# Substitutions in a nanobody designed against bacterial thioredoxin

The target is bacterial thioredoxin.

Target sequence: MSFITTYCSHCFTRNRLPVTHIDTSAKCGRCKALLFSQTPCLGKADNFDTLINSDIPVVVDFWASWCGPCQQFAPVFHEVAHELEPRMRFVKVDTEQQSTIAARYAIRSIPTLMVFKQGKLVNQINGSLPKSMFKQWLEQFMDV

Starting nanobody, numbered sequentially along the chain: EVQLVESGGGLVQAGGSLRLSCVASGITISGNYLAWYRQPPGNERDWVATIYGGSTYYADSVKGRFTVSRDNAKNTLYLQMNSLEPEDTATYYCWDLDNRIWGQGTLVTVSS

Computed backbone of the complex, before any changes:
């Protein structure tokens, strides 16, 4: 039986579960909340490594409040999170509040979208995408 | 239990003003990242304004005409809309990033 490890949307505790139990009803073993909230998690210095160190692919939206294009994209990112989780995990990082994370990944323009698997950066886009193209781009990283 | 409820929409003539309210319940909005979006009929949802950390930010199309503000005592987000144009016609939504919730929307119609 294949297992995967990923974070809990509520308490961020790492959970190990069979691939056959990855659905929207799964519960966290520690806090008993839904493991997958189908909403983006806020990436911060104290949880970011846990969030990206997931066997389920993680897309990160690097943004800032002053960035008009970031603001325009935010609802698309949230809508797609609701539609695709748990096949992807969704994280937002406020680059103004998380300067150490932004520096580590050399974020020089926003929005920037990065996809991680098991803590490794596997792809990125500098900019944003319309909803349908964003979903198409993400499909190449998802398991069926 | 947790909700954002918009109000204050309606029909107004071009050049007029409206104030929209977004009342939060089940959560405290003080300090939160709060924003207004609007969806014109048959179109995508567009960003309008954001308030966060004592700072405000506006889409270019509304700068100088719209003002976003927050009253923490009333747990309410406001959008003051002045010098309204027909292009401002839309359903207006409030959004709380920290709690990841949308309001239900309030319709604003600006007639020429």
């Amino acid at each position: 039986m294949s297992f995967i490890t990923t974070y809990c949307s509520h308490c961020f505790t790492r959970n190990r579960l069979p691939v056959t139990h990855i659905d929207t009803s799964a519960k966290c073993g520690r806090c008993k909340a839904l493991l997958f909230s189908q909403t983006p998690c806020l990436g911060k210095a104290d949880n970011f490594d846990t969030l990206i160190n997931s066997d389920i692919p993680v897309v990160v939206d690097f943004w800032a409040s002053w960035c008009g294009p970031c603001q325009q994209f935010a609802p698309v990112f949230h809508e797609v999170a609701h539609e695709l989780e748990p096949r992807m995990r969704f994280v937002k990082v406020d680059t103004e509040q998380q300067s150490t994370i932004a520096a580590r990944y050399a974020i020089r323009s926003i929005p920037t979208l990065m996809v991680f698997k098991q803590g490794k950066l596997v792809n990125q886009i500098n900019g944003s995408l319309p909803k349908s193209m964003f979903k198409q781009w993400l499909e190449q990283f998802m398991d069926v | 239990e947790v909700q954002l409820v918009e109000s204050g929409g309606g029909l107004v003539q071009a050049g007029g003003s409206l104030r929209l309210s977004c009342v939060a319940s089940g959560i405290t909005i003080s300090g939160n990242y709060l924003a207004w979006y609007r969806q014109p009929p048959g179109n995508e949802r567009d960003w309008v304004a954001t308030i966060y950390g004592g700072s405000t930010y506006y889409a270019d199309s509304v700068k100088g005409r719209f003002t976003v503000s927050r009253d923490n005592a009333k747990n309410t987000l406001y959008l003051q809309m002045n010098s309204l144009e027909p292009e401002d016609t839309a359903t207006y939504y409030c959004w709380d990033l920290d709690n990841r919730i949308w309001g239900q929307g309030t319709l604003v119609t600006v007639s020429s």

Nothing here was tested at the bench: all structures and all effects on binding are model predictions.

## CDR2 and CDR3 near target W63, S65 and W66

The first variant substitutes Y to W at position 57, in CDR2, and is predicted to impair binding. Binder Y57 rests against target S65 and W66, whereas the variant cannot be placed reliably on the target. The larger indole may fit this loop less well than the phenol ring does.

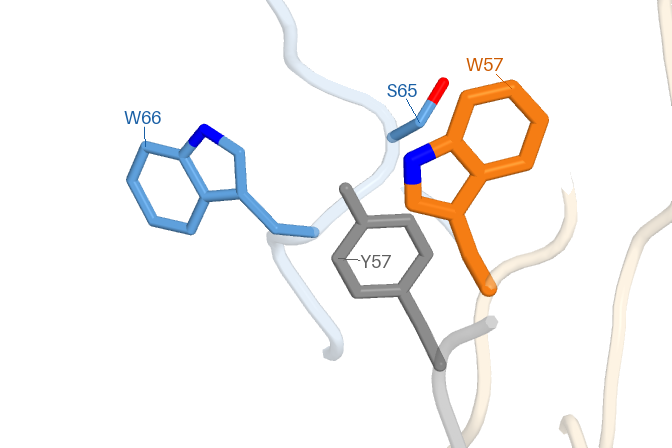
Y to W at position 57 beside target S65 and W66, with the old side chain in gray, the new one in orange and target residues in blue. Here and below, any dashes link polar atoms that lie close in one sampled model; the text counts only contacts that most of the models share.

Combining Y to F at position 52 (CDR2) with L to F at position 97 (CDR3) gives a predicted loss. Binder Y52 touches and hydrogen-bonds to target Q97, while binder L97 lies against target W63 and K92. The pair removes a hydroxyl and adds bulk, but the resulting pose is uncertain and the effects cannot be separated.

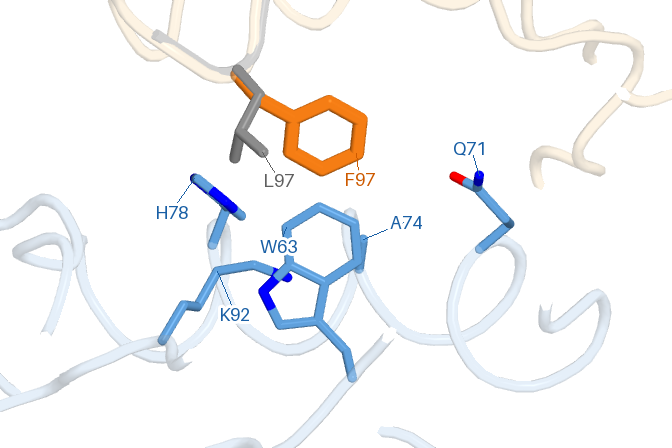
L to F at position 97, overlaid on the earlier pose near target W63, H78 and K92.

Y to S at position 57 is predicted to be harmful, and no dependable binding mode emerges. Serine keeps a hydroxyl but lacks the ring that covers target S65 and W66, which suggests that a hydroxyl alone is not enough.

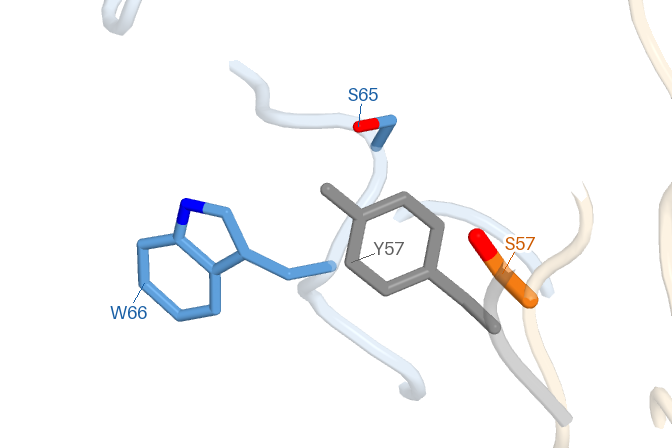
Y to S at position 57, with target S65 and W66.

Pairing Y to W at position 57 with L to Y at position 97 brings a large predicted loss. Both the binder contact with target S65 and W66 and that with W63 and K92 are altered, and the complex is poorly defined. Because W57 alone costs less, the aromatic ring at binder position 97 probably adds to the damage.

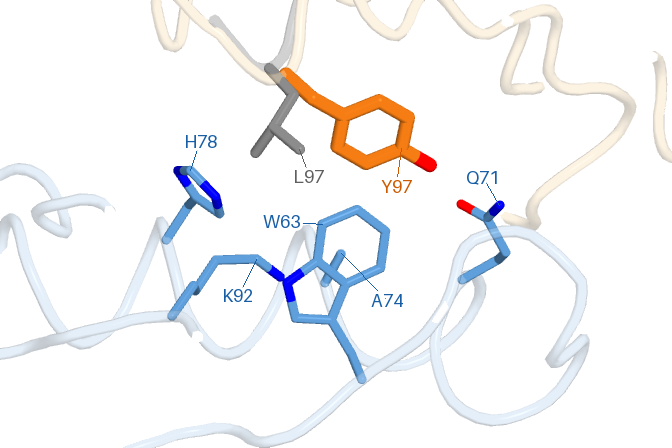
L to Y at position 97, overlaid on the earlier pose near target W63, H78 and K92.

## The surroundings of target Q71

T to I at position 50, in CDR2, is predicted to impair binding severely. Binder T50 hydrogen-bonds to Q71, on a target helix. Isoleucine is also beta-branched, but it is larger and has no hydroxyl. The variant's placement is unresolved, so crowding and the missing polar group are both possible causes.

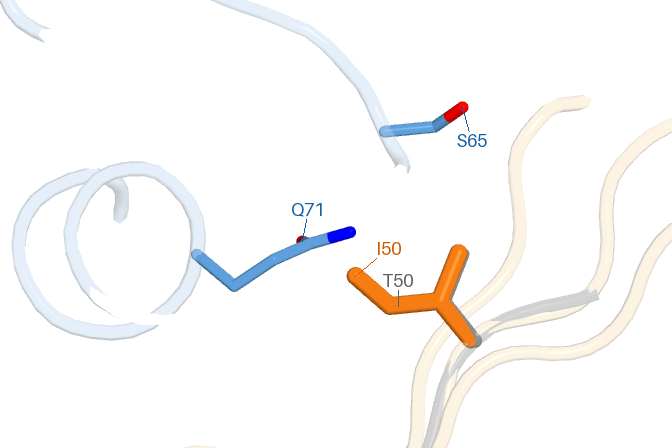
T to I at position 50, overlaid on the earlier pose beside target S65 and Q71.

Together, Y to F at position 33 (CDR1) and W to E at position 95 (CDR3) produce a large predicted loss. Binder Y33 contacts target W63 and S65 and hydrogen-bonds to Q71, and binder W95 covers target A74 and H78. Phenylalanine lacks the hydroxyl, and glutamate puts a charge in place of a broad aromatic face. Either could explain why no convincing complex is found.

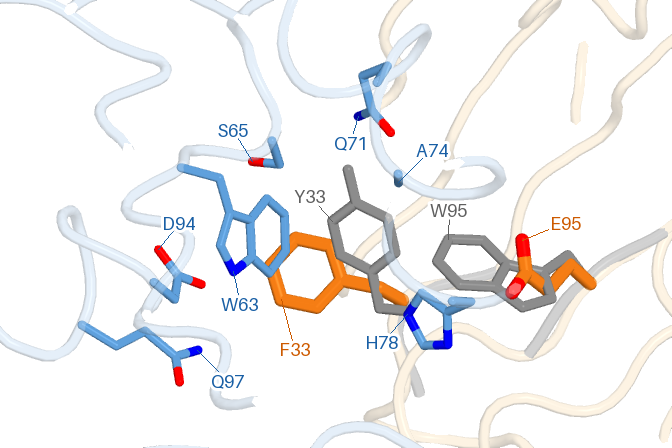
Y to F at position 33 and W to E at position 95, overlaid on the earlier pose near target W63, Q71, A74 and H78.

With Y to F at position 33 and Y to I at position 52, binding is predicted to weaken. These substitutions remove the hydroxyls available to target Q71 and Q97, respectively. The pose is again uncertain, and neither substitution can be blamed individually.

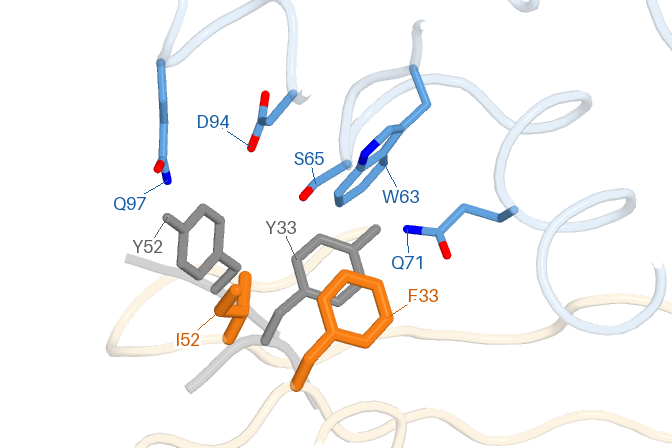
Y to F at position 33 and Y to I at position 52, with target W63, S65, Q71 and Q97.

## CDR3 and position 52

R to Q at position 100, in CDR3, is predicted to be harmful. Binder R100 lies along target T39 and P40, hydrogen-bonding to T39 and to the P40 backbone. The shorter, neutral glutamine may fail to maintain these contacts in the starting orientation, although its own pose is too doubtful to show this.

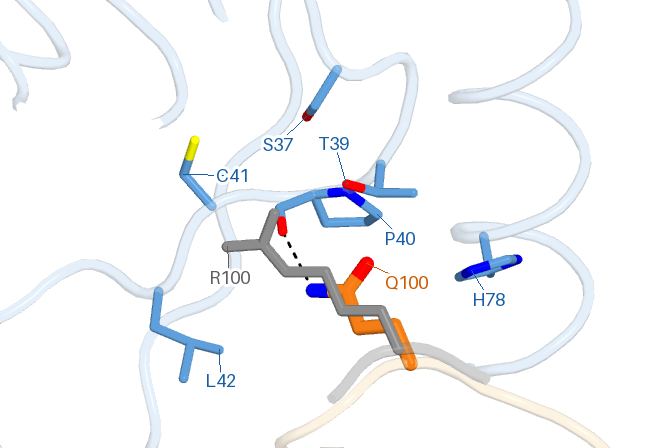
R to Q at position 100, with target T39, P40 and H78.

Y to W at position 52, made with L to G at position 97, yields a large predicted gain. The nanobody shifts on the target. Binder W52 meets target C41, L42 and K92, where Y52 had engaged Q97. Binder G97 gives up the leucine contacts with target W63 and K92 and forms a backbone hydrogen bond to H78.

Elsewhere, binder Y33 trades target W63 for H78, and binder W47 trades target G68 for S65. Binder S55 gains a hydrogen bond to target Q97, while binder T50 loses its bond to Q71. Removing the leucine side chain may let CDR3 approach the H78 helix, but the gain belongs to the pair. Both substitutions enter the working design.

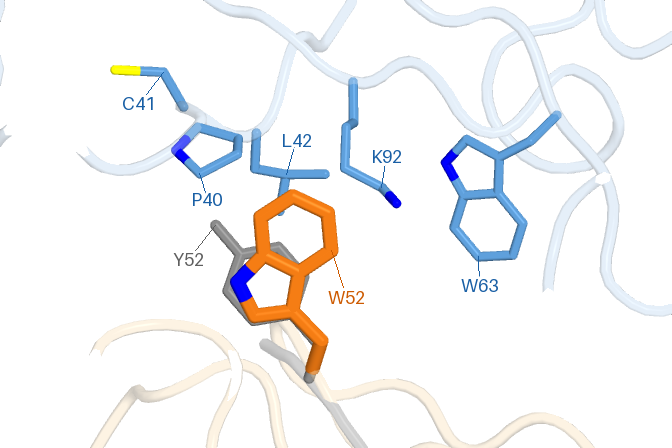
Y to W at position 52, with the old binder overlaid on the new pose near target C41, L42 and K92.

A further large gain is predicted for W to L at position 52, which is carried forward. Binder L52 contacts target W63 instead of C41, L42 and K92. Binder Y33 now reaches target W63 and A74, and binder W47 returns from target S65 to G68. The bond from binder S55 to target Q97 disappears, as does a contact between binder Y57 and target W63. The smaller side chain may allow its neighbors to settle more favorably, so the indole contacts appear dispensable.

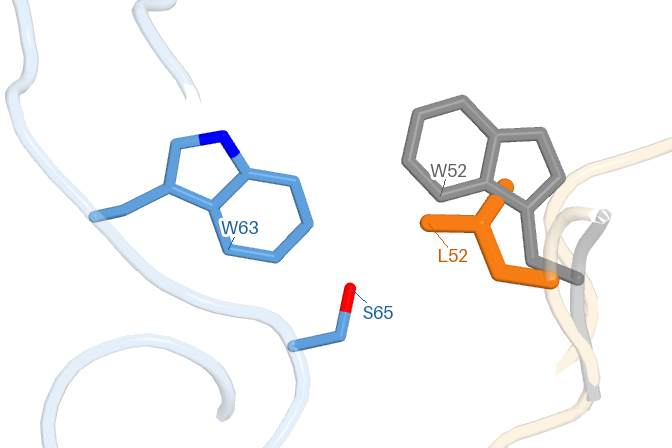
W to L at position 52, with the old binder overlaid on the new pose beside target W63 and S65.

G to E at position 97 and R to N at position 100 are jointly predicted to be very harmful. Binder E97 touches and hydrogen-bonds to target H78 and forms a salt bridge with K92, in place of the glycine backbone bond. Binder R100, which now lies against target H78 and H82 and hydrogen-bonds to H82, gives way to an asparagine that contacts only H78. Contacts also vanish between binder Y33 and target A74, T50 and target Q71, and L52 and target W63. The new salt bridge apparently does not offset these disturbances.

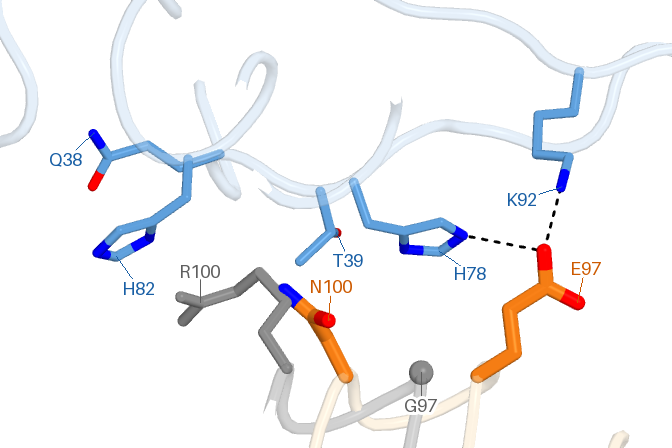
G to E at position 97 and R to N at position 100, with target H78, H82 and K92.

## CDR1 and the target face around H78

A large loss is predicted for Y to Q at position 33. In the working design, binder Y33 fits against target W63, Q71 and A74 and hydrogen-bonds to Q71. Glutamine can form hydrogen bonds but has neither the reach nor the flat ring of tyrosine, which may be why the variant has no well-defined pose.

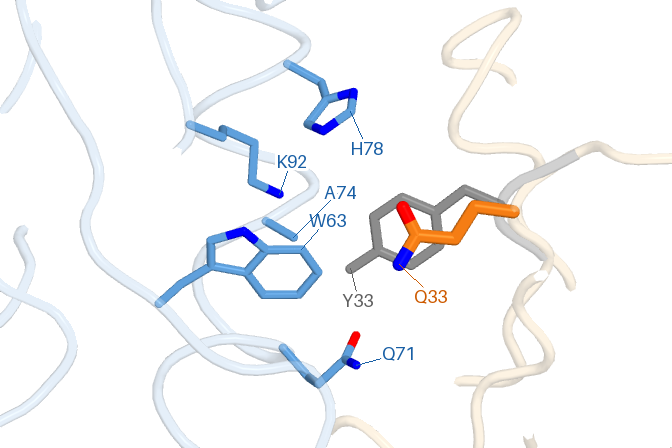
Y to Q at position 33, overlaid on the earlier pose near target W63, Q71 and A74.

R to G at position 100 is predicted to improve binding and joins the working design. The arginine contacts with target H78 and H82, including the hydrogen bond, are reduced to a glancing contact with H78. Binder Y33 also leaves target A74, and binder L52 leaves target W63. The contacts do not explain the gain. Glycine may ease the conformation of CDR3 in the shifted pose.

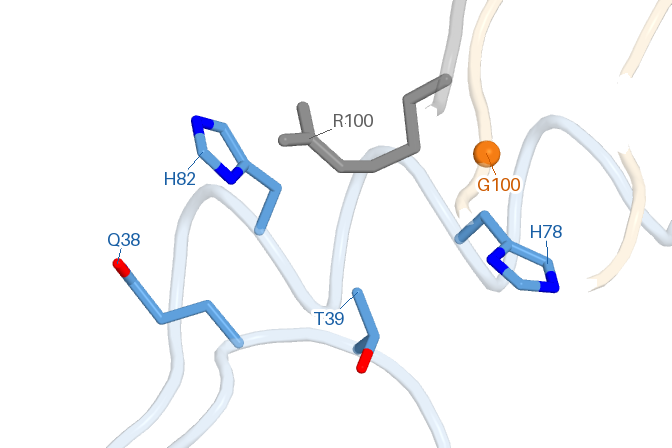
R to G at position 100, with target H78 and H82.

Y to P at position 33 is predicted to impair binding greatly, and the variant's position on the target is uncertain. Proline offers neither the aromatic surface that meets target W63 and Q71 nor the hydrogen bond to Q71. It may also distort the CDR1 backbone.

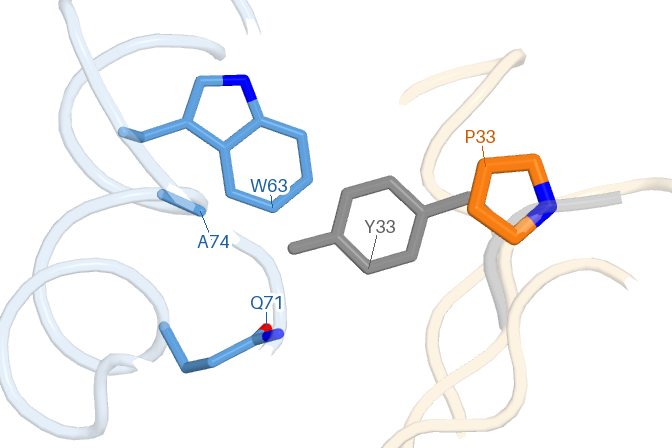
Y to P at position 33, overlaid on the earlier pose near target W63, Q71 and A74.

For G to L at position 100, the outcome is a predicted loss. Binder L100 lies against target H78 and H82, whereas glycine only grazes H78. Binder Y33 regains target A74, but framework Y37 loses its close contact with target Q71. As with arginine, covering these histidines seems to be worth less than leaving the position small and flexible.

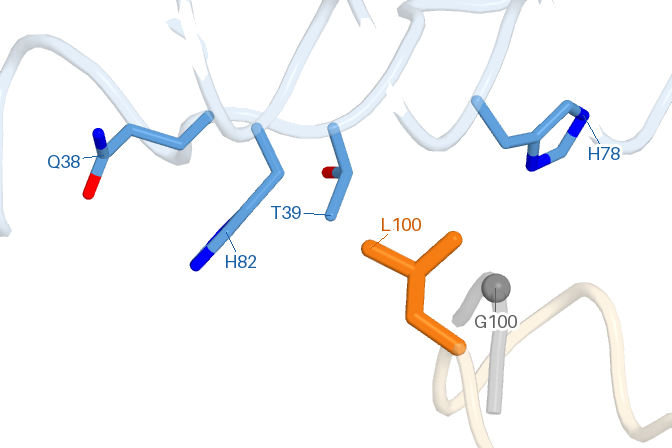
G to L at position 100, with target H78 and H82.

## Contacts with target W66 and H78

Y to D at position 57 is predicted to weaken binding. Binder D57 still contacts target S65 and W66 and adds a hydrogen bond to S65. That bond may not repay the loss of the aromatic ring and the cost of partly burying a carboxylate beside tryptophan.

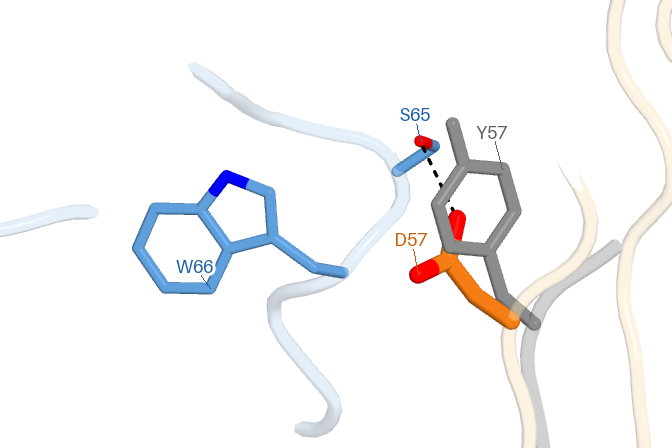
Y to D at position 57, with target S65 and W66.

A predicted loss also follows Y to G at position 57. Glycine makes only marginal contact with target S65 and W66, and a restored contact between binder L52 and target W63 does not compensate. Since larger, smaller and charged replacements all fare worse, tyrosine appears well matched to this loop.

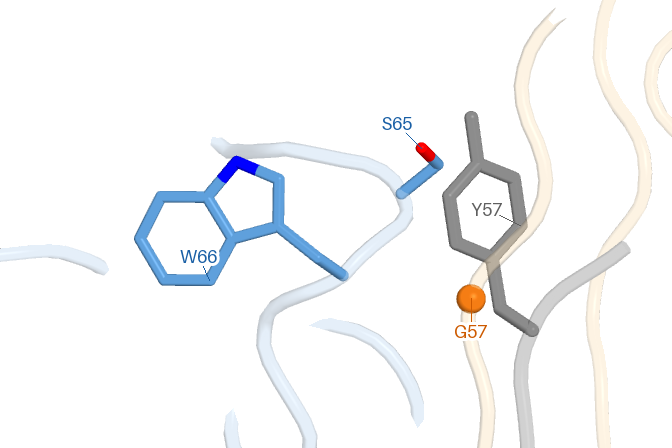
Y to G at position 57, with target S65 and W66.

G to F at position 97 carries a large predicted loss. Binder F97 keeps the backbone hydrogen bond to target H78 and adds side-chain contacts with P40, H78 and K92. These contacts do not account for the result, but the ring may crowd the site, or the loop may need the backbone freedom of glycine.

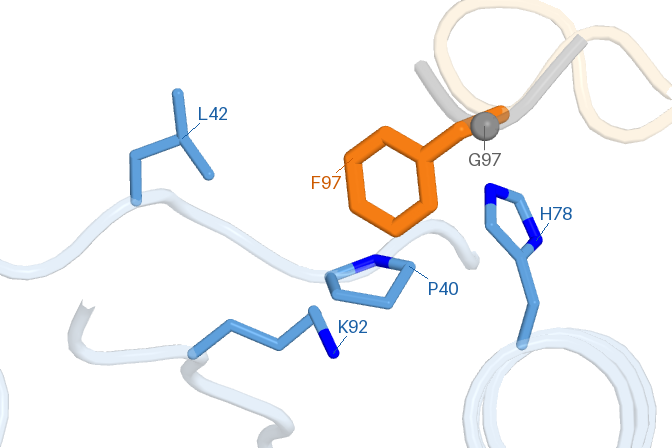
G to F at position 97, with target P40, H78 and K92.

## The complete interface

The best design carries Y to L at position 52, L to G at position 97 and R to G at position 100. It shows a large predicted gain over the starting nanobody, and its interface is modelled with confidence.

Final sequence: EVQLVESGGGLVQAGGSLRLSCVASGITISGNYLAWYRQPPGNERDWVATILGGSTYYADSVKGRFTVSRDNAKNTLYLQMNSLEPEDTATYYCWDGDNGIWGQGTLVTVSS

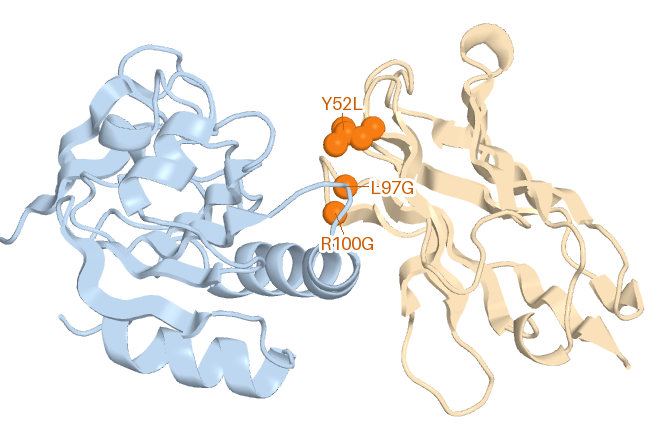
The final complex, with the target in pale blue, the binder in pale orange and the side chains that differ from the start as orange spheres.

The predictions favor a binder that surrounds target Q71 with hydrogen-bonding partners and covers the nearby surface with aromatic rings. Binder Y33 and T50 both bond to Q71, and Y33 also contacts target W63. Tyrosine is preferred at position 33, a small hydroxyl-bearing residue at 50, and tyrosine at 57 against target S65 and W66. Binder W95 spans target A74, P75 and H78, though it was replaced only as part of a pair.

The framework contributes too, although it was never varied. Binder Y37 bonds to the backbone of target Q71, the backbones of binder R45 and W47 bond to target Q72, and binder Y37 and W102 rest against target P75.

In the shifted pose, the predictions favor glycine at binder position 97, whose backbone bonds to target H78, and glycine at 100. They prefer leucine to tryptophan at 52, even though L52 ends up without a direct contact. They disfavor bulky side chains at 97 and 100, the loss of the tyrosines at 33 and 57, and isoleucine at 50. An added hydrogen bond, salt bridge or nonpolar contact is not, by itself, a sign of better predicted binding to this target.